# Nanobody design against phosphopantetheine adenylyltransferase

The starting design is a 126-residue nanobody that sets CDR2 against a helical patch of bacterial phosphopantetheine adenylyltransferase and CDR3 along an adjoining loop.

Target sequence: MSTAVFPGSFDPVTTGHVDLIRRASRMFDRLVVGVLVNSAKQPLFSKEERVAMLREITADQDNIEVSSFEGLLVDFVKEQHADAIVRGLRTPGDFEYELPLAQANHKLSVQADTIFLASAPEYSYISSSAVRELLRYQADISGYVPETVLRYMREHGVVSN

Starting nanobody: DVQLVESGGGLVQAGGSLRVSCAASGRTFIAALMGWFRQAPGKEREFVAAITGILGNTYYADSVKGRFTISRDSAKNTVYLQMNSLKPEDTAVYYCAAAEKISKTRLYLPEHYNYWGQGTQVTVSS

Here is the predicted structure of the unmutated complex.
Amino acid sequence: MSTAVFPGSFDPVTTGHVDLIRRASRMFDRLVVGVLVNSAKQPLFSKEERVAMLREITADQDNIEVSSFEGLLVDFVKEQHADAIVRGLRTPGDFEYELPLAQANHKLSVQADTIFLASAPEYSYISSSAVRELLRYQADISGYVPETVLRYMREHGVVSN
Amino acid sequence: DVQLVESGGGLVQAGGSLRVSCAASGRTFIAALMGWFRQAPGKEREFVAAITGILGNTYYADSVKGRFTISRDSAKNTVYLQMNSLKPEDTAVYYCAAAEKISKTRLYLPEHYNYWGQGTQVTVSS
Repeated sequence: MSTAVFPGSFDPVTTGHVDLIRRASRMFDRLVVGVLVNSAKQPLFSKEERVAMLREITADQDNIEVSSFEGLLVDFVKEQHADAIVRGLRTPGDFEYELPLAQANHKLSVQADTIFLASAPEYSYISSSAVRELLRYQADISGYVPETVLRYMREHGVVSN
Repeated sequence: DVQLVESGGGLVQAGGSLRVSCAASGRTFIAALMGWFRQAPGKEREFVAAITGILGNTYYADSVKGRFTISRDSAKNTVYLQMNSLKPEDTAVYYCAAAEKISKTRLYLPEHYNYWGQGTQVTVSS
């Protein structure tokens, strides 16, 4: 009966994302992982790749759906008939950034309530932005992305080693 | 709009090997799940193997583990089933199937798959 949306770019999906997604999926009857399709000039992975990766990673839980969206998050929430938006918090700075966004979304739709889920400490430094930065400098990203995603990246020349 | 075409079936002696192929066409091959099922005369269609579309995770029926290998070639939109150490009981029509969703608990079920090929006959003689 209850539905939540977990939105993000997931470019790429990280181990921190997977932890939060699995925890959120246990709190709601249905969890929709929403892949934001923006006008970003050069995403690391296509929308299709990101959606497919998330579907494979979450295949063990039948109550998780993966869907892409463009535009306002509140419109996606309405389309999915969701009761809540779930966002992860890694640091106090995340809260300072996320709170105004949550308030703005709620102003646009009174049904767009945001619930914050604290990241486990071991994921505090893990983000898609961190992965992309480490890749630019050819640094080791082991532990930042799921092992199957890392294997895919190696096979497709995204990671040299 | 996915179309699946199997090929590579035939007659082979027990203990031999055979590779069947499934070419996918229509839309982009980044489908969630591709699989093989088989149906012997008078029996129900049974799961053989499956592979996920992007990360390449594989699943096998217990009866074929260690003998059959599923693989894919993303450039050719093709999934292969390499069948080694073939037995007469492997004789069946082999069907390629594709699903838009992945479910670890449901991937063994024919009703999970949205698209099906016409099948290719594999006959293993004693």

Numbering is sequential along each chain and follows no antibody scheme. In CDR2, I54 and L55 lie against target residues including M53 and Y152, while T52 and the backbone of G53, I54 and L55 hydrogen-bond to target E56. In CDR3, I102 and K104 meet target A59, and S103 and T105 hydrogen-bond to target D62. All structures and binding outcomes here are computed predictions, unconfirmed by measurement.

Each mutant changes the nanobody, starting from the best design so far, and is compared with that design.

## Mutants

1. The change is N57I, in CDR2, and predicted affinity improves greatly. N57 only grazes target E56, T148 and R151, whereas isoleucine rests against E56 and T148. A branched hydrocarbon probably covers the nonpolar parts of these side chains better than an amide does. N57I is carried forward.

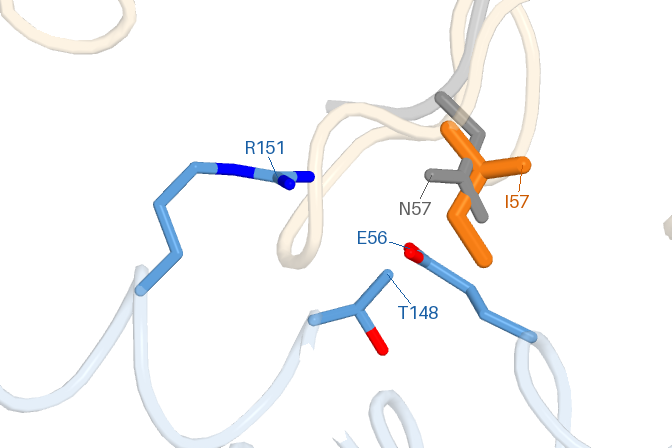
N57I beside target E56, T148 and R151, with the old side chain gray, the new one orange and the target's residues blue. The close-ups each come from a single predicted structure, whose polar contacts are dashed; the text follows the consensus of the predictions, so the two can differ.

2. Against the target, the I54F mutant is predicted to perform about on par with the best design so far. The ring keeps this CDR2 position's contacts with target E49, A52, M53 and Y152, and the backbone still bonds to target E56, though packing against that residue is lost. The site seems to accept a larger hydrophobic group without rewarding it. I54 stays.

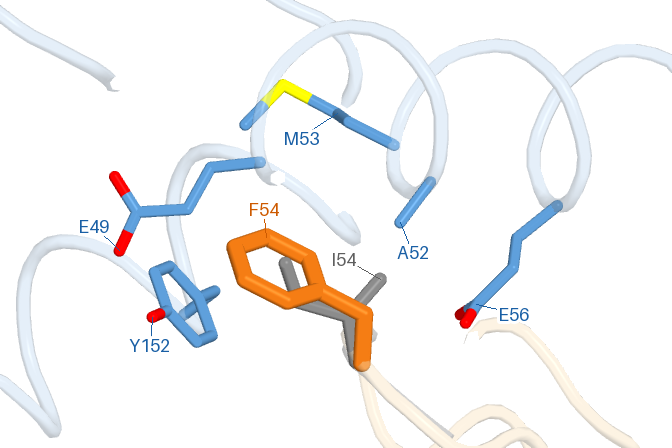
I54F with target E49, A52, M53, E56 and Y152.

3. With I54S and L55V, the binder's predicted hold loosens sharply. Before the changes, these CDR2 neighbours share target M53 and Y152, and L55 also reaches target I57, T148 and V149. The mutant cannot be placed reliably. Shortening both side chains plausibly removes too much hydrophobic contact, but their effects cannot be separated. Neither is kept.

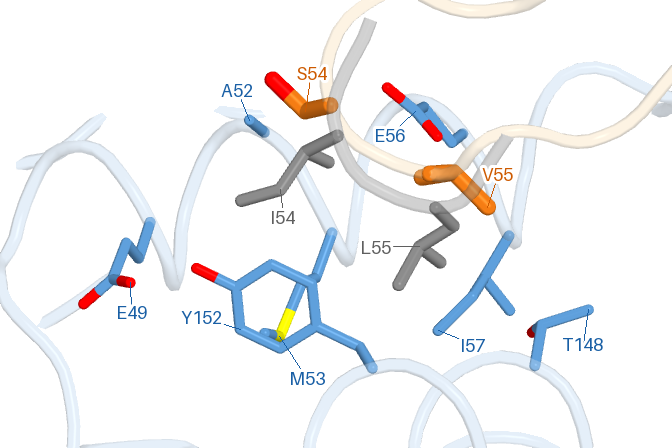
I54S and L55V laid onto the earlier design's pose, with target E49, A52, M53, E56, I57, T148 and Y152.

4. The model says I57L in the binder's CDR2 weakens the interface. Leucine lies against target E56 and T148 just as isoleucine does, so the contacts do not explain the loss. Branching next to the backbone may fit this spot better. Isoleucine stays.

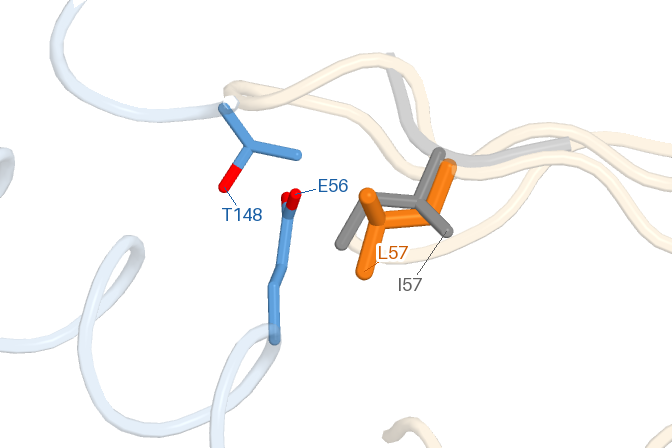
Binder I57L with target E56 and T148.

5. L55Q with S103L seems to hurt predicted binding badly. The first puts a polar amide where CDR2's leucine meets target M53, V149 and Y152. The second removes the CDR3 hydroxyl that bonds to target D62. Either could be costly, and the mutant has no dependable binding position to inspect. Both are dropped.

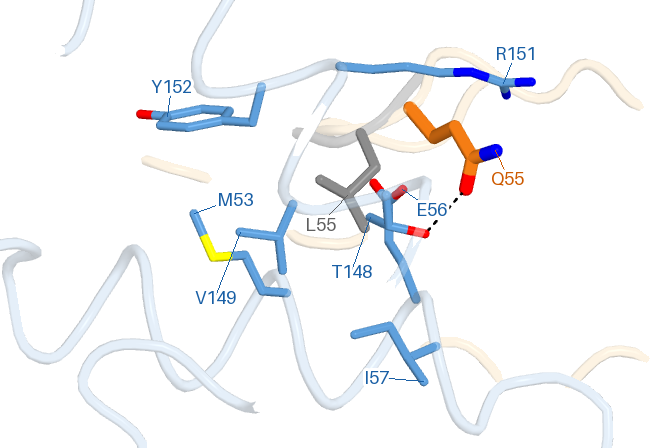
L55Q with target M53, E56, I57, T148, V149, R151 and Y152.

6. For L55V with I102F, the prediction is a large setback. Valine has less reach into the hydrophobic patch around target M53, and phenylalanine adds bulk where CDR3 meets target E56 and A59. The mutant's placement is uncertain. L55V also appears in mutant 3, which casts suspicion on it without isolating it. Neither change is kept.

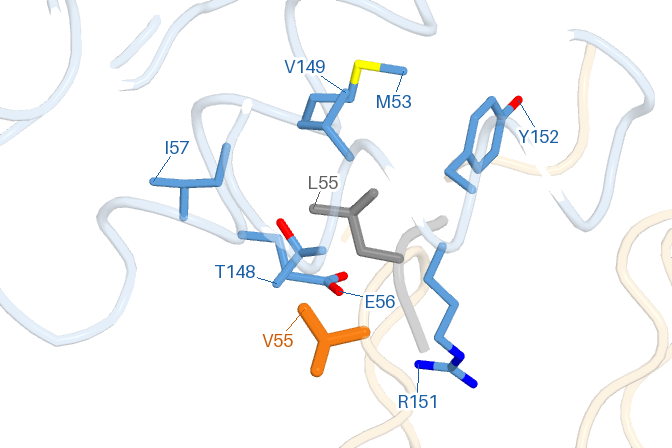
L55V with target M53, E56, I57, T148, V149, R151 and Y152.

7. The change is T52I, and predicted affinity falls steeply. This CDR2 threonine both touches target E56 and hydrogen-bonds to it; with isoleucine, no convincing complex emerges. Replacing a hydroxyl with a larger hydrocarbon group probably deprives the carboxylate of a partner and may crowd it. T52 stays.

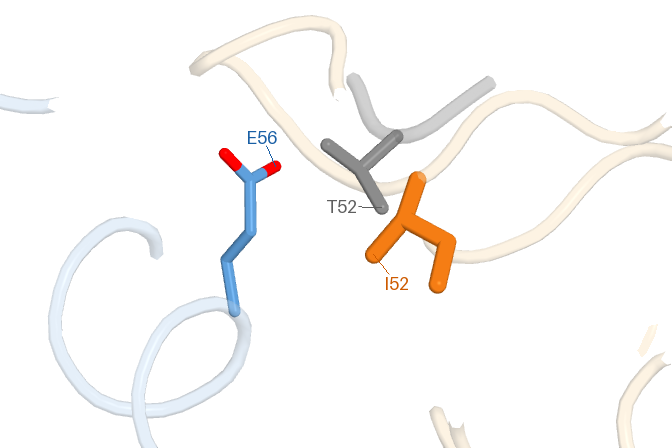
T52I with target E56.

8. The mutant carrying S103V and R106K, both in CDR3, is predicted to perform worse than the best design so far. Valine cannot make serine's hydrogen bond to target D62 and only brushes target A59 and D62. R106 has a marginal contact with D62, while lysine finds no lasting partner. The lost hydrogen bond is a plausible cause, though the changes are not separated. Both are dropped.

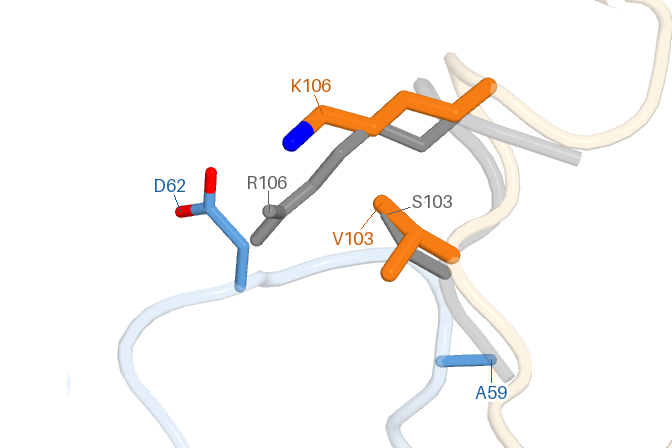
S103V and R106K with target A59 and D62.

9. With I102T and R106L in CDR3, the modelled hold on the target loosens. I102 sits against target E56 and A59, but the smaller, polar threonine only skims target R55 and A59. Leucine gives up R106's faint contact with target D62, and the unchanged S103 loses its bond to D62 too. The pair may unsettle the loop, and it is not kept.

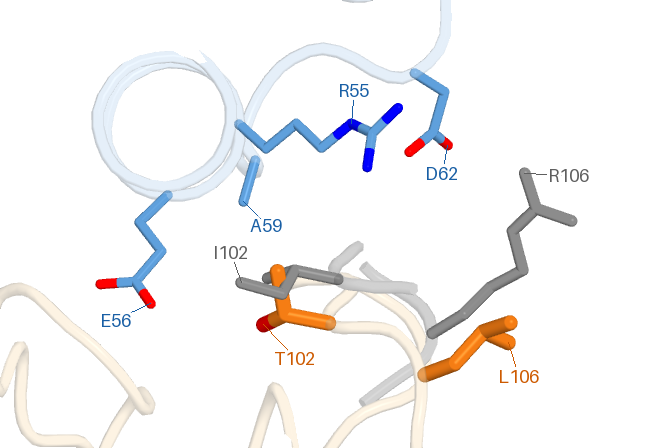
I102T and R106L with target R55, E56, A59 and D62.

10. The model says I102Y with K104L greatly weakens the interface. Tyrosine still meets target E56 and A59, and leucine still meets target D60. However, the backbone-to-backbone hydrogen bond between binder position 104 and target A59 disappears, as do the bonds from S103 and T105 to target D62. Packing alone appears insufficient to seat CDR3 on this acidic loop. Both changes are dropped.

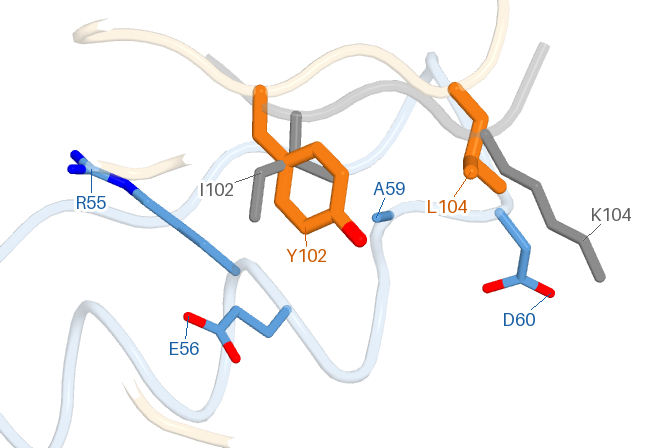
I102Y and K104L with target R55, E56, A59 and D60.

11. T52S with I57S, in the binder's CDR2, seems to hurt predicted binding severely. S52 keeps both the hydrogen bond and the packing with target E56. S57 loses isoleucine's snug contact with target E56 and T148, merely grazing T148 and R151, and binder T105 loses its bond to target D62. This fits a need for hydrophobic bulk at binder position 57, although T52S may contribute. Neither is kept.

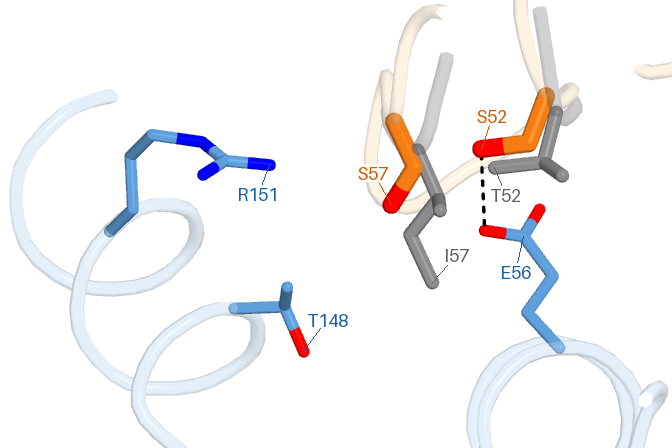
Binder T52S and I57S with target E56, T148 and R151.

12. For I54P with I57V in CDR2, the computed result is a major setback. The mutant has no reliable placement. Proline lacks the backbone NH with which I54 presumably bonds to target E56, and it may also distort the loop. Valine offers less surface to target E56 and T148. Their shares in the loss are unknown, and both are dropped.

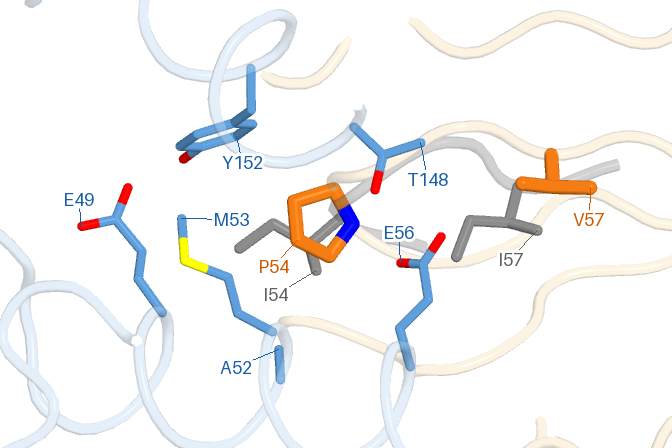
Binder I54P and I57V with target E49, A52, M53, E56, T148 and Y152.

13. The change is G56Y, and predicted affinity stays about the same. Glycine and tyrosine alike make only glancing contact with target E56 and R151. This CDR2 position appears to lie at the rim, where a ring fits but adds little. G56 stays.

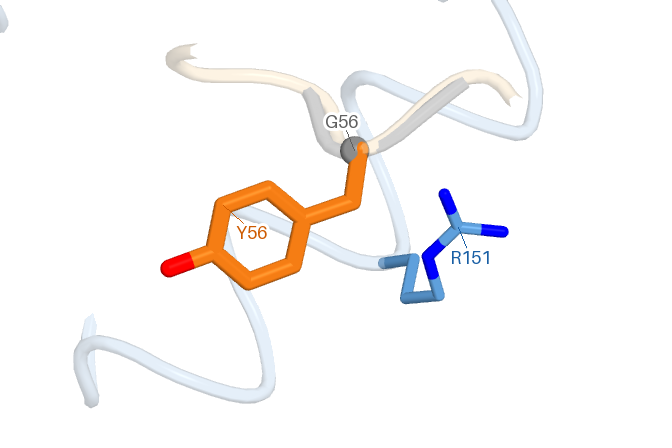
G56Y with target R151.

14. The mutant carrying I54V and T105Q is predicted to perform better than the best design so far. In CDR2, valine keeps contact with target A52, M53 and Y152 and the backbone bond to target E56, while giving up packing against E49 and E56. In CDR3, glutamine trades threonine's hydrogen bond to target D62 for one to the backbone of target D60. The longer amide may reach a better partner while valine preserves the central packing, but neither is tested alone. Both are carried forward.

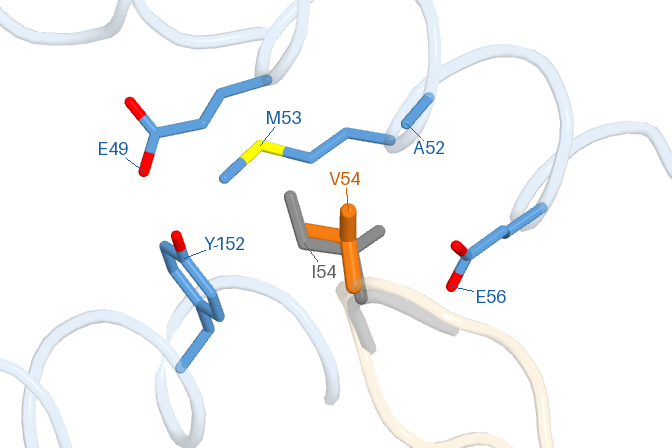
I54V with target E49, A52, M53, E56 and Y152.

15. With L55S and S103Q, the predicted hold loosens greatly. In CDR2, serine keeps the backbone bonds to target E56 and R151 and adds a side-chain bond to E56, but of leucine's broad packing only target T148 remains. In CDR3, Q103 still bonds to target D62. The nanobody shifts: its V54 gains contact with target E56 and T148, and its R72 forms a salt bridge with target E155. Meanwhile its T52 and I57 lose packing against target E56, and its I57 also leaves target T148. The new contacts apparently cannot replace the hydrophobic ones lost. Neither change is kept.

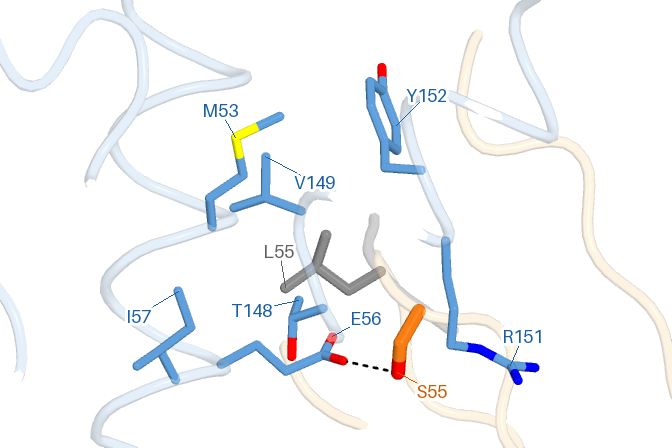
L55S with target M53, E56, I57, T148, V149, R151 and Y152.

16. The model says T52A with Y59F, both in CDR2, weakens the interface drastically. No trustworthy binding position is found. Each change removes a hydroxyl, but T52's bonds to target E56, whereas Y59 hardly reaches target A59. That makes T52A the likelier cause, in line with mutant 7, though it is not isolated. Both are dropped.

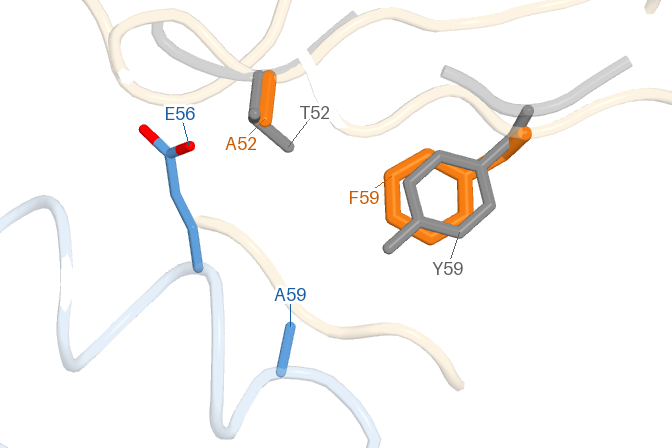
T52A and Y59F with target E56 and A59.

## Final design

The best design overall is mutant 14, carrying N57I, I54V and T105Q. It is predicted to bind far better than the start, and its interface is modelled with confidence.

Final nanobody: DVQLVESGGGLVQAGGSLRVSCAASGRTFIAALMGWFRQAPGKEREFVAAITGVLGITYYADSVKGRFTISRDSAKNTVYLQMNSLKPEDTAVYYCAAAEKISKQRLYLPEHYNYWGQGTQVTVSS

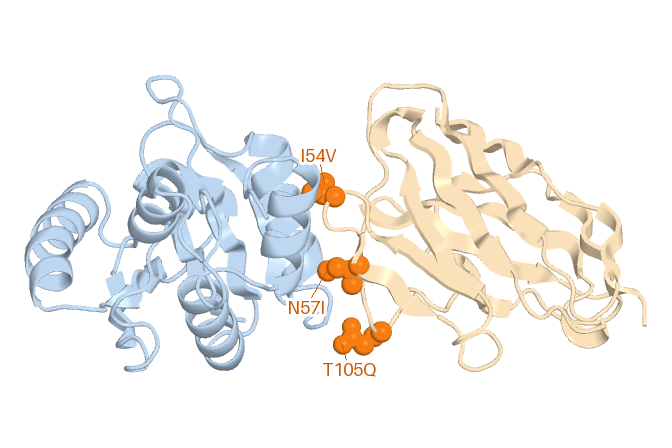
The whole final complex, with the target pale blue, the binder pale orange and the side chains changed by N57I, I54V and T105Q as orange spheres.

## What the target wants

The predictions favor a hydrophobic CDR2 against the target's helices. Leucine at binder position 55 covers the patch around target M53, V149 and Y152. Every mutant replacing it fares far worse, although each carries a second change. Binder position 54 accepts valine, isoleucine or phenylalanine, while position 57 prefers isoleucine to leucine or asparagine.

They also favor hydrogen-bond donors facing the target's acidic residues. Target E56 is served by a small hydroxyl side chain at binder position 52 and the backbone of positions 53 to 55. In CDR3, the favored arrangement has I102 against target E56 and A59, S103 bonded to target D62, the K104 backbone paired with target A59, and Q105 (tested only with V54) reaching the backbone of target D60.

The predictions argue against shortening binder L55 or making it polar, removing the hydroxyl at 52, putting proline at 54, and making CDR3 changes that lose hydrogen bonds without replacing them. Aromatic bulk at binder position 54 or 56 brings no expected gain.